# Fitting a nanobody to the helical face of RusA

The site on crossover junction endodeoxyribonuclease RusA mixes exposed nonpolar side chains with charged and polar ones, spread over helices and neighboring loops. A binder has to cover the greasy patches without burying polar groups that lack a partner. Here the binder is a nanobody, and every structure and every effect on binding is computed from a model of the interface, not measured.

Target sequence: MILELPYPPSVNTYWRANGKRRFISKEGVLFKTAVQAICFRDKVGSFGDARLSVNIYIHPRSRRIFDLDNCLKAILDALMSAGVYDDDSQIDMLSIARSTPKPGGSAVVTISEYGTKG

Starting nanobody: QVQLQESGGGLVQPGGSLRLSCAASGRSLDDYNMSWFRQAPGKEREFVATAVELYGKNFYADSVQGRFTVSRDNAKNTVYLQMNSLKPEDTAVYYCAIRDVNSRRGEYDYWGQGTQVTVSS

Modelled complex:
């Protein structure tokens, strides 16, 4: 299964603090909502509790240097929230790579069942 | 608690237009995913559109892309569905639904009562 997502918010902007409590930011809400809408539009099913391989290519907005792992939390959280899988502990293989810049950026996610039949 | 009130449904000829409204009370729409769904008799409820403005885009089912436009007015806590070029296949009860950002997978927390749209000669 292949999904093209909007560019994810950074992990640094995904959460807001209110005193000691942490909750999702407005940008995080919009991202999760967009991912859910894409999954509904494309009739994306659930992998249920299967063991998964997840591969992510990030198309950055520009050639500016950024940390790849800053994008990861928002993507995995949004996919789980959209019901693509039940828990990120199902992911046995995870890769993330930088790709060519695109206007506005994007994230291309490929999800498949991971290798071993039980 | 959130309550949703749909309005604007009715009978219209093929090619006609309707504008549906969904007013929310009890909470602000700022923290919710709000979507339109529809259900024709004997069919499963299906996704129509999501009122999200991420990077200037909203999201639509393929069957309505280019004909329907979703918009929101956060000051009025209201979402709209402008339906143009209506077809008999668009005949359904239209529901608005919202989802808390912390909801479980694929579930909408609150649903309106629905408004009937009938497209018939």
């Amino acid at each position: 299964m292949i999904l093209e997502l909007p560019y994810p918010p950074s992990v640094n902007t995904y959460w807001r603090a209110n005193g000691k409590r942490r909750f999702i930011s407005k940008e995080g809400v919009l991202f999760k909502t967009a991912v859910q809408a894409i999954c509904f539009r494309d009739k994306v099913g659930s992998f249920g509790d299967a063991r998964l391989s997840v591969n992510i290519y990030i198309h950055p907005r520009s050639r500016r240097i950024f940390d790849l792992d800053n994008c990861l939390k928002a993507i995995l959280d949004a996919l789980m929230s959209a019901g693509v899988y039940d828990d990120d502990s199902q992911i046995d293989m995870l890769s993330i790579a930088r790709s060519t810049p695109k206007p506005g950026g994007s994230a291309v996610v490929t999800i498949s069942e991971y290798g071993t039949k039980g | 608690q959130v309550q949703l009130q749909e309005s604007g449904g009715g009978l219209v000829q093929p090619g006609g237009s309707l504008r549906l409204s969904c007013a929310a009370s009890g909470r602000s729409l700022d923290d919710y995913n709000m979507s339109w769904f529809r259900q024709a008799p004997g069919k499963e409820r299906e996704f129509v559109a999501t009122a999200v403005e991420l990077y200037g885009k909203n999201f639509y089912a393929d069957s309505v892309q280019g004909r329907f436009t979703v918009s929101r007015d956060n000051a009025k806590n209201t979402v709209y569905l402008q339906m143009n070029s209506l077809k008999p296949e668009d005949t359904a009860v239209y529901y608005c639904a919202i989802r808390d950002v912390n909801s479980r997978r694929g579930e909408y927390d609150y649903w309106g009562q629905g408004t009937q749209v009938t497209v018939s000669s």

Numbering runs sequentially along each chain and follows no antibody scheme. Each step is compared with the best design so far, and changes always refer to the binder.

## Step 1: Asn33Thr

Asn33Thr, in CDR1, is predicted to be neutral. Asparagine rests against target Thr33 and hydrogen-bonds to target Gln36. Threonine keeps the packing and bonds to target Thr33 instead, apparently an even trade. The starting design stays.

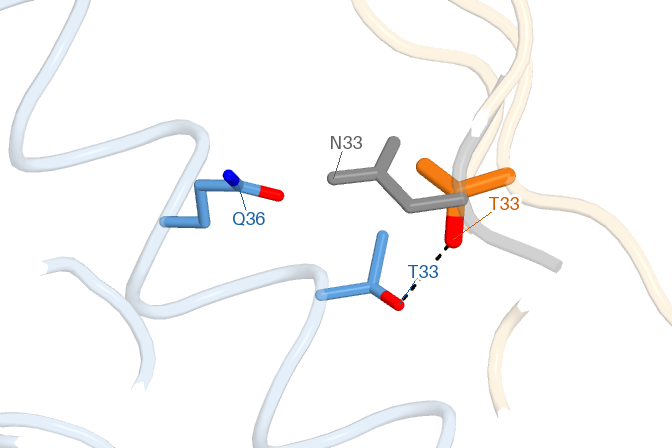
Asn33Thr beside target Thr33 and Gln36, with the old side chain in gray, the new one in orange and target residues in blue. Each close-up shows one of several predicted models, with close polar atoms joined by dashes; some don't hold up in repeat predictions, and the text doesn't count them.

## Step 2: Asp30Tyr and Gly106Asp

Computed binding goes down with Asp30Tyr in CDR1 and Gly106Asp in CDR3. The original aspartate only grazes target Lys26, while the glycine brushes target Phe40 and Ser81 to Gly83. The variant cannot be placed reliably on the target, so there are no new contacts to explain the loss. Both changes are dropped.

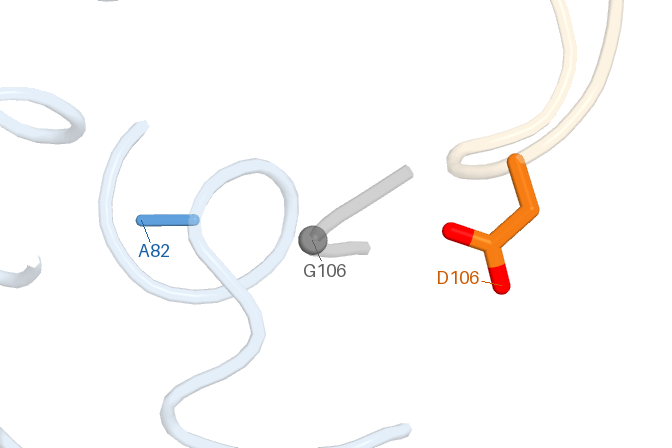
Gly106Asp near target Ala82, with the variant overlaid on the earlier design's pose.

## Step 3: Arg105Trp and Tyr108Phe

The CDR3 pair Arg105Trp and Tyr108Phe scores level with the starting design. Arginine lies against target Ala82 and Gly83, bonding to the latter's backbone, whereas tryptophan makes only a main-chain hydrogen bond with target Ser81. At 108, either ring packs against target Phe40, which suggests the hydroxyl is dispensable here. Neither change is kept.

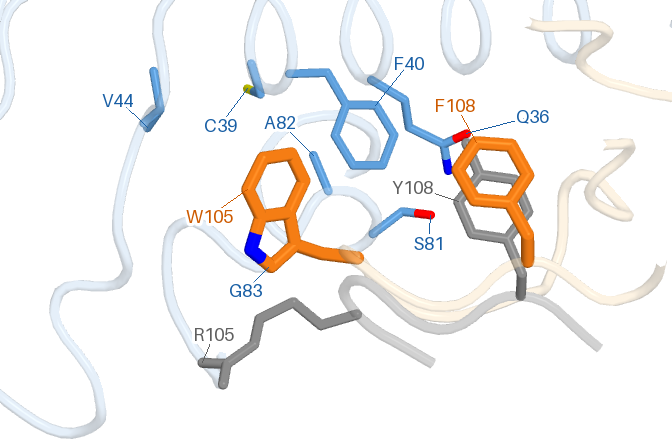
Arg105Trp and Tyr108Phe, with target residues including Phe40, Ser81, Ala82 and Gly83.

## Step 4: Leu54Trp and Arg99Phe

Leu54Trp in CDR2 with Arg99Phe in CDR3 leaves computed binding essentially unchanged. Leucine sits in a nonpolar patch formed by target Pro6, Leu30, Phe31 and Ala34. Tryptophan covers the first three and reaches target Pro9 and Glu27. Phenylalanine at 99 gives up arginine's hydrogen bonds to target Gln36 and Ser81 and lies against target Thr33 and Gln36. Gains and losses may cancel, and the pair is set aside.

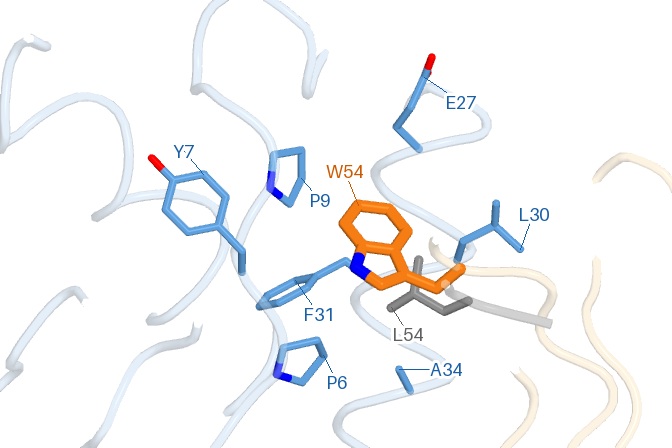
Leu54Trp among target Pro6, Pro9, Glu27, Leu30, Phe31 and Ala34.

## Step 5: Arg104Tyr and Gly106Arg

Arg104Tyr and Gly106Arg, both in CDR3, are computed to be strongly favorable. The old residues hardly engage the target. Now tyrosine lies against target Met80 and Ser81, while the new arginine rests on target Gly83 and hydrogen-bonds to the backbone of target Val44. Binder Val101 also gains backbone bonds to target Gln36 and Ser81, though binder Arg99 loses one bond to that serine.

A ring suits a methionine surface, and arginine is a good donor to exposed carbonyls, so both may help anchor the loop. Their shares cannot be separated. This becomes the best design so far.

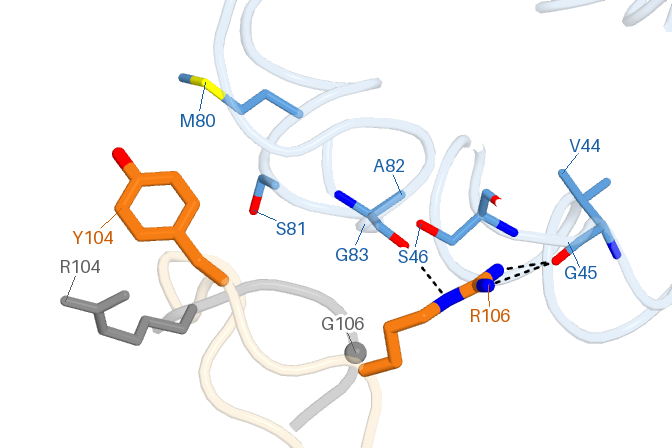
Arg104Tyr and Gly106Arg near target Val44, Met80, Ser81 and Gly83.

## Step 6: Ser28Thr

Ser28Thr in CDR1 has no appreciable predicted effect. Neither side chain makes lasting contact with the target, so the extra methyl group probably has nothing to cover. Serine stays.

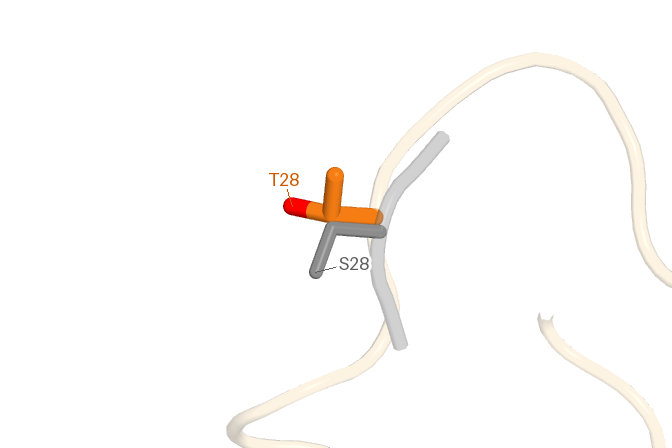
Ser28Thr, with no target residue near enough to be drawn.

## Step 7: Leu54Lys

Leu54Lys in CDR2 is predicted to be deleterious. Leucine touches target Pro6, Leu30 and Phe31, but lysine retains only Leu30. Next door, binder Tyr55 loses its contacts with target Tyr7 and its hydrogen bond to target Arg61. A charged tip is likely a poor match for this nonpolar patch, and the disturbance seems to spread along the loop. Leucine is retained.

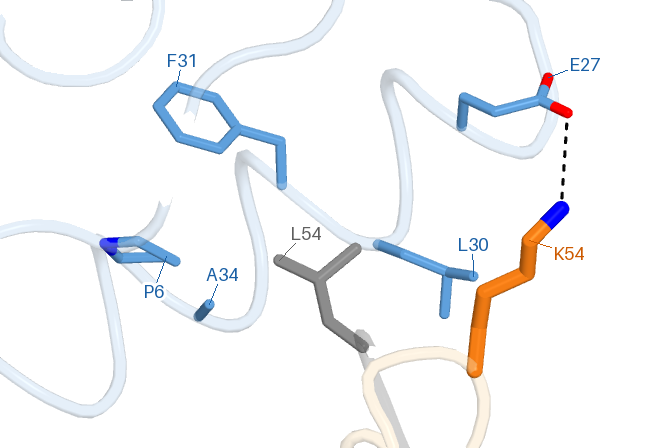
Leu54Lys facing target Pro6, Leu30 and Phe31.

## Step 8: Asp31Asn

With Asp31Asn in CDR1, computed binding holds steady. Both residues merely skim target Val29, so the charge at this edge of the interface seems unimportant. The change is not carried forward.

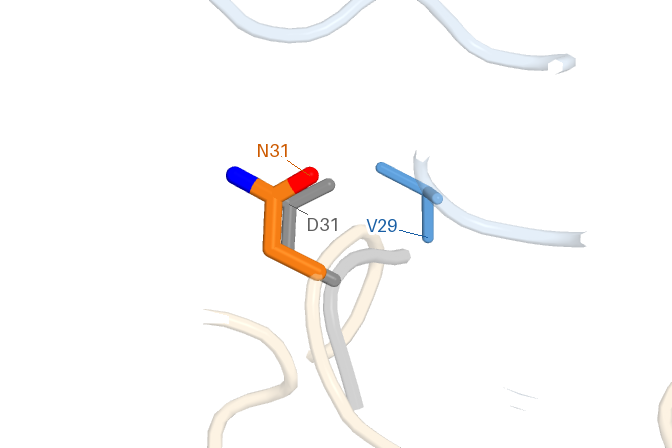
Asp31Asn next to target Val29.

## Step 9: Asn33Lys and Tyr108Ser

Asn33Lys in CDR1 with Tyr108Ser in CDR3 scores far below the best design so far. Lysine lies along target Leu30 and Thr33 but lacks asparagine's bond to target Gln36. Serine no longer reaches target Phe40, which the tyrosine ring covered. Binder Val101 also loses its backbone bonds to target Gln36 and Ser81. The missing ring, the long charged chain or both could be responsible, and both changes are discarded.

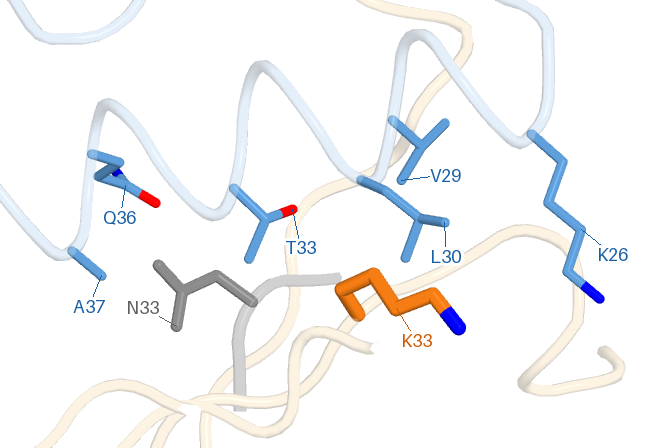
Asn33Lys near target Leu30, Thr33 and Gln36.

## Step 10: Asn33Arg and Tyr104His

The predicted effect of Asn33Arg in CDR1 and Tyr104His in CDR3 is negative. Arginine keeps contact with target Thr33 but not the bond to target Gln36. Histidine only brushes target Met80 and Ser81, where tyrosine packs. The same two backbone bonds from binder Val101 disappear, suggesting that a long residue at 33 or a smaller ring at 104 unsettles CDR3. The pair is dropped.

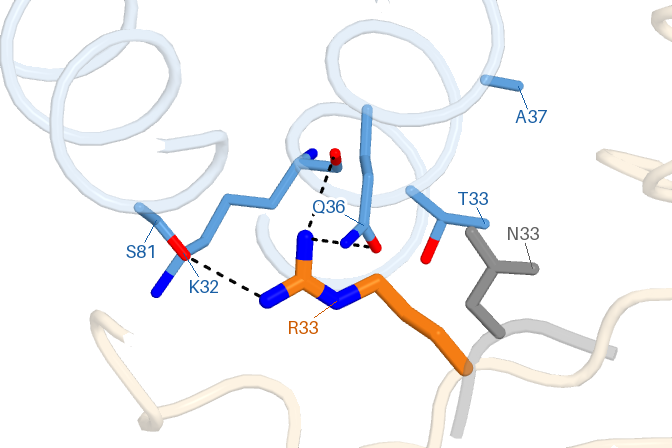
Asn33Arg with target Lys32, Thr33 and Gln36.

## Step 11: Phe59Tyr

Phe59Tyr in CDR2 is predicted to be beneficial. Both rings lie against target Ala34, Ala37 and Ile38, a nonpolar stretch of helix well suited to an aromatic side chain. The gain belongs to this change alone, but the unchanged contacts do not explain it. Tyr59 joins the best design so far.

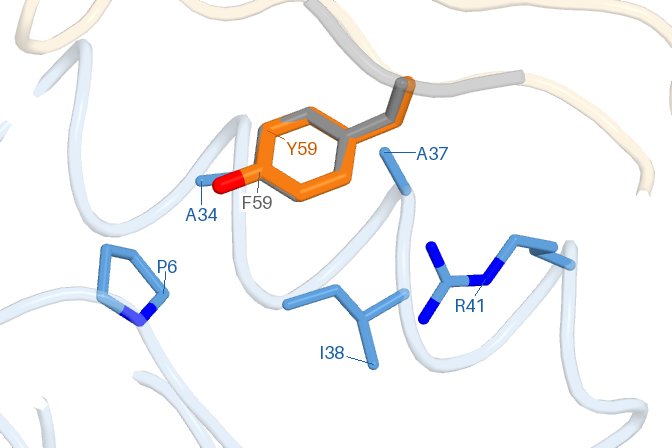
Phe59Tyr against target Ala34, Ala37 and Ile38.

## Step 12: Leu54Phe and Arg106Asn

Computed binding goes down sharply with Leu54Phe in CDR2 and Arg106Asn in CDR3. Phenylalanine keeps leucine's partners and adds target Ala34, although binder Val52 loses contact with target Leu30 and Ala34. Asparagine touches and bonds to target Ala82, giving up arginine's bonds to the backbone of target Val44 and Gly83. The shorter reach at 106 is a plausible cause, but crowding within CDR2 may contribute. Neither change is kept.

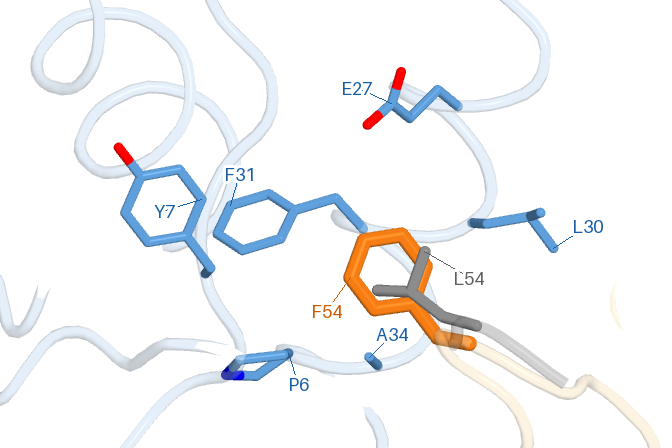
Leu54Phe among target Pro6, Leu30, Phe31 and Ala34.

## Step 13: Asn33Tyr and Tyr104Gln

Asn33Tyr in CDR1 and Tyr104Gln in CDR3 are together computed to be strongly unfavorable. The new tyrosine spreads over target Val29, Thr33 and Gln36 without asparagine's hydrogen bond. Glutamine finds no stable partner, whereas the ring it replaces covers target Met80 and Ser81 and bonds to target Asp77. Binder Val101 again loses two backbone bonds. Extra packing at 33 evidently does not rescue the pair, which is discarded.

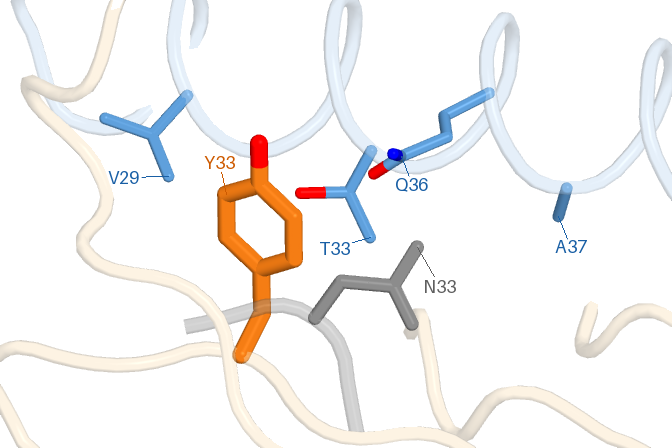
Asn33Tyr beside target Val29, Thr33 and Gln36.

## Step 14: Asn33Ser and Arg99Trp

Asn33Ser in CDR1 with Arg99Trp in CDR3 scores above the best design so far. Serine keeps contact with target Thr33 and lets go of target Gln36. Tryptophan replaces arginine's hydrogen bonds with broad packing over target Gln36, Ser81 and Ala82. Some CDR3 hydrogen bonds are lost, while binder Val101 and Tyr104 gain bonds to target Lys32. The small serine may leave room for the large ring, though neither is tested alone. Both are carried forward.

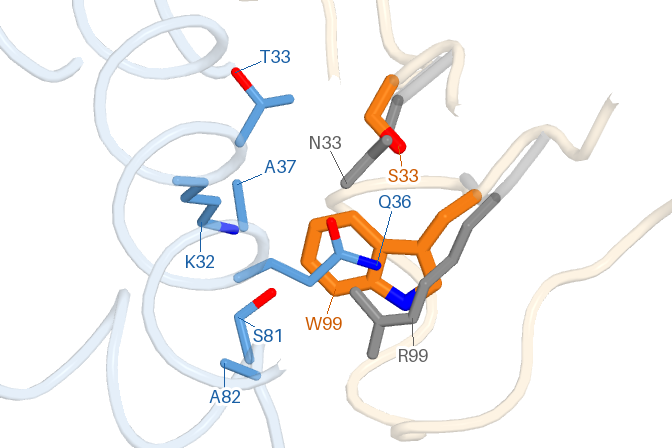
Asn33Ser and Arg99Trp near target Thr33, Gln36, Ser81 and Ala82.

## Step 15: Trp99Phe and Arg106Gly

The CDR3 changes Trp99Phe and Arg106Gly are predicted to be deleterious. Phenylalanine touches target Lys32, Thr33 and Gln36, leaving tryptophan's contacts with target Ser81 and Ala82 behind. Arginine by now rests on target Phe40 and bonds to the backbone of target Val44, Gly45, Ala82 and Gly83, while glycine offers only a main-chain bond to target Ser81. Either loss could explain the result. Trp99 and Arg106 stay.

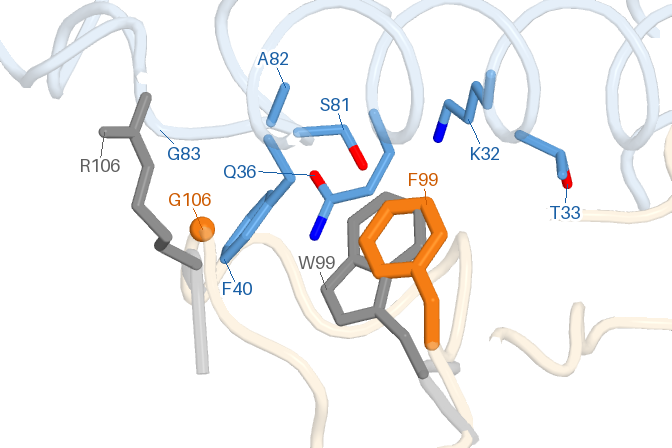
Trp99Phe and Arg106Gly with target Gln36, Phe40, Ser81, Ala82 and Gly83.

## Step 16: Tyr55Asp and Tyr104Ser

For Tyr55Asp in CDR2 and Tyr104Ser in CDR3, the predicted effect is negative. Tyrosine at 55 covers target Pro6 and Tyr7 and hydrogen-bonds to target Glu27, Arg61 and the Tyr7 backbone. Aspartate exchanges all this for a salt bridge with target Arg61. Serine at 104 loses the ring's hold on target Lys32, Asp77, Met80 and Ser81. One ion pair apparently cannot replace two rings that both pack and bond, and both tyrosines remain.

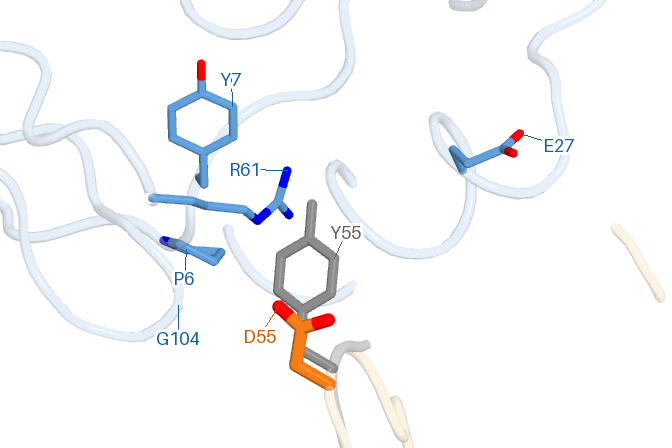
Tyr55Asp near target Pro6, Tyr7, Glu27 and Arg61.

## The best design overall

The design from step 14 scores far above the start and has a confidently predicted interface. It carries Asn33Ser, Phe59Tyr, Arg99Trp, Arg104Tyr and Gly106Arg.

Final nanobody: QVQLQESGGGLVQPGGSLRLSCAASGRSLDDYSMSWFRQAPGKEREFVATAVELYGKNYYADSVQGRFTVSRDNAKNTVYLQMNSLKPEDTAVYYCAIWDVNSYRREYDYWGQGTQVTVSS

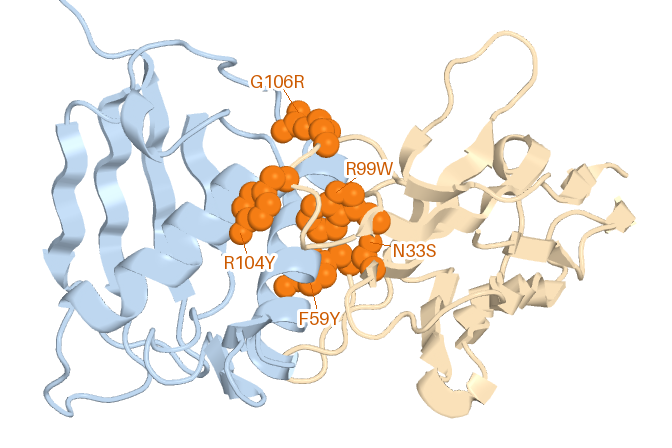
The final complex, with the target in pale blue, the binder in pale orange and the side chains that differ from the start as orange spheres.

## What this target wants

The predictions favor a CDR3 with large side chains that engage the target: Trp99 over target Gln36, Ser81 and Ala82, Tyr104 against target Asp77 and Met80, and Arg106 reaching exposed loop backbone. A ring at binder position 108 covers target Phe40, alongside framework Phe37 and Phe47. Most of this evidence comes from paired changes, so individual contributions remain inferences.

In CDR2, they favor nonpolar Leu54 against target Pro6, Leu30 and Phe31, with Tyr55 packing and hydrogen-bonding beside it. At binder position 59, tyrosine is preferred to phenylalanine. In CDR1, position 33 fares best with a small polar residue, while positions 28 and 31 are indifferent to the conservative changes tried.

The predictions argue against lysine at binder position 54. They also disfavor the combinations that put long or bulky residues at 33, shorten Arg106, or replace the tyrosines at 55, 104 and 108 with smaller polar side chains.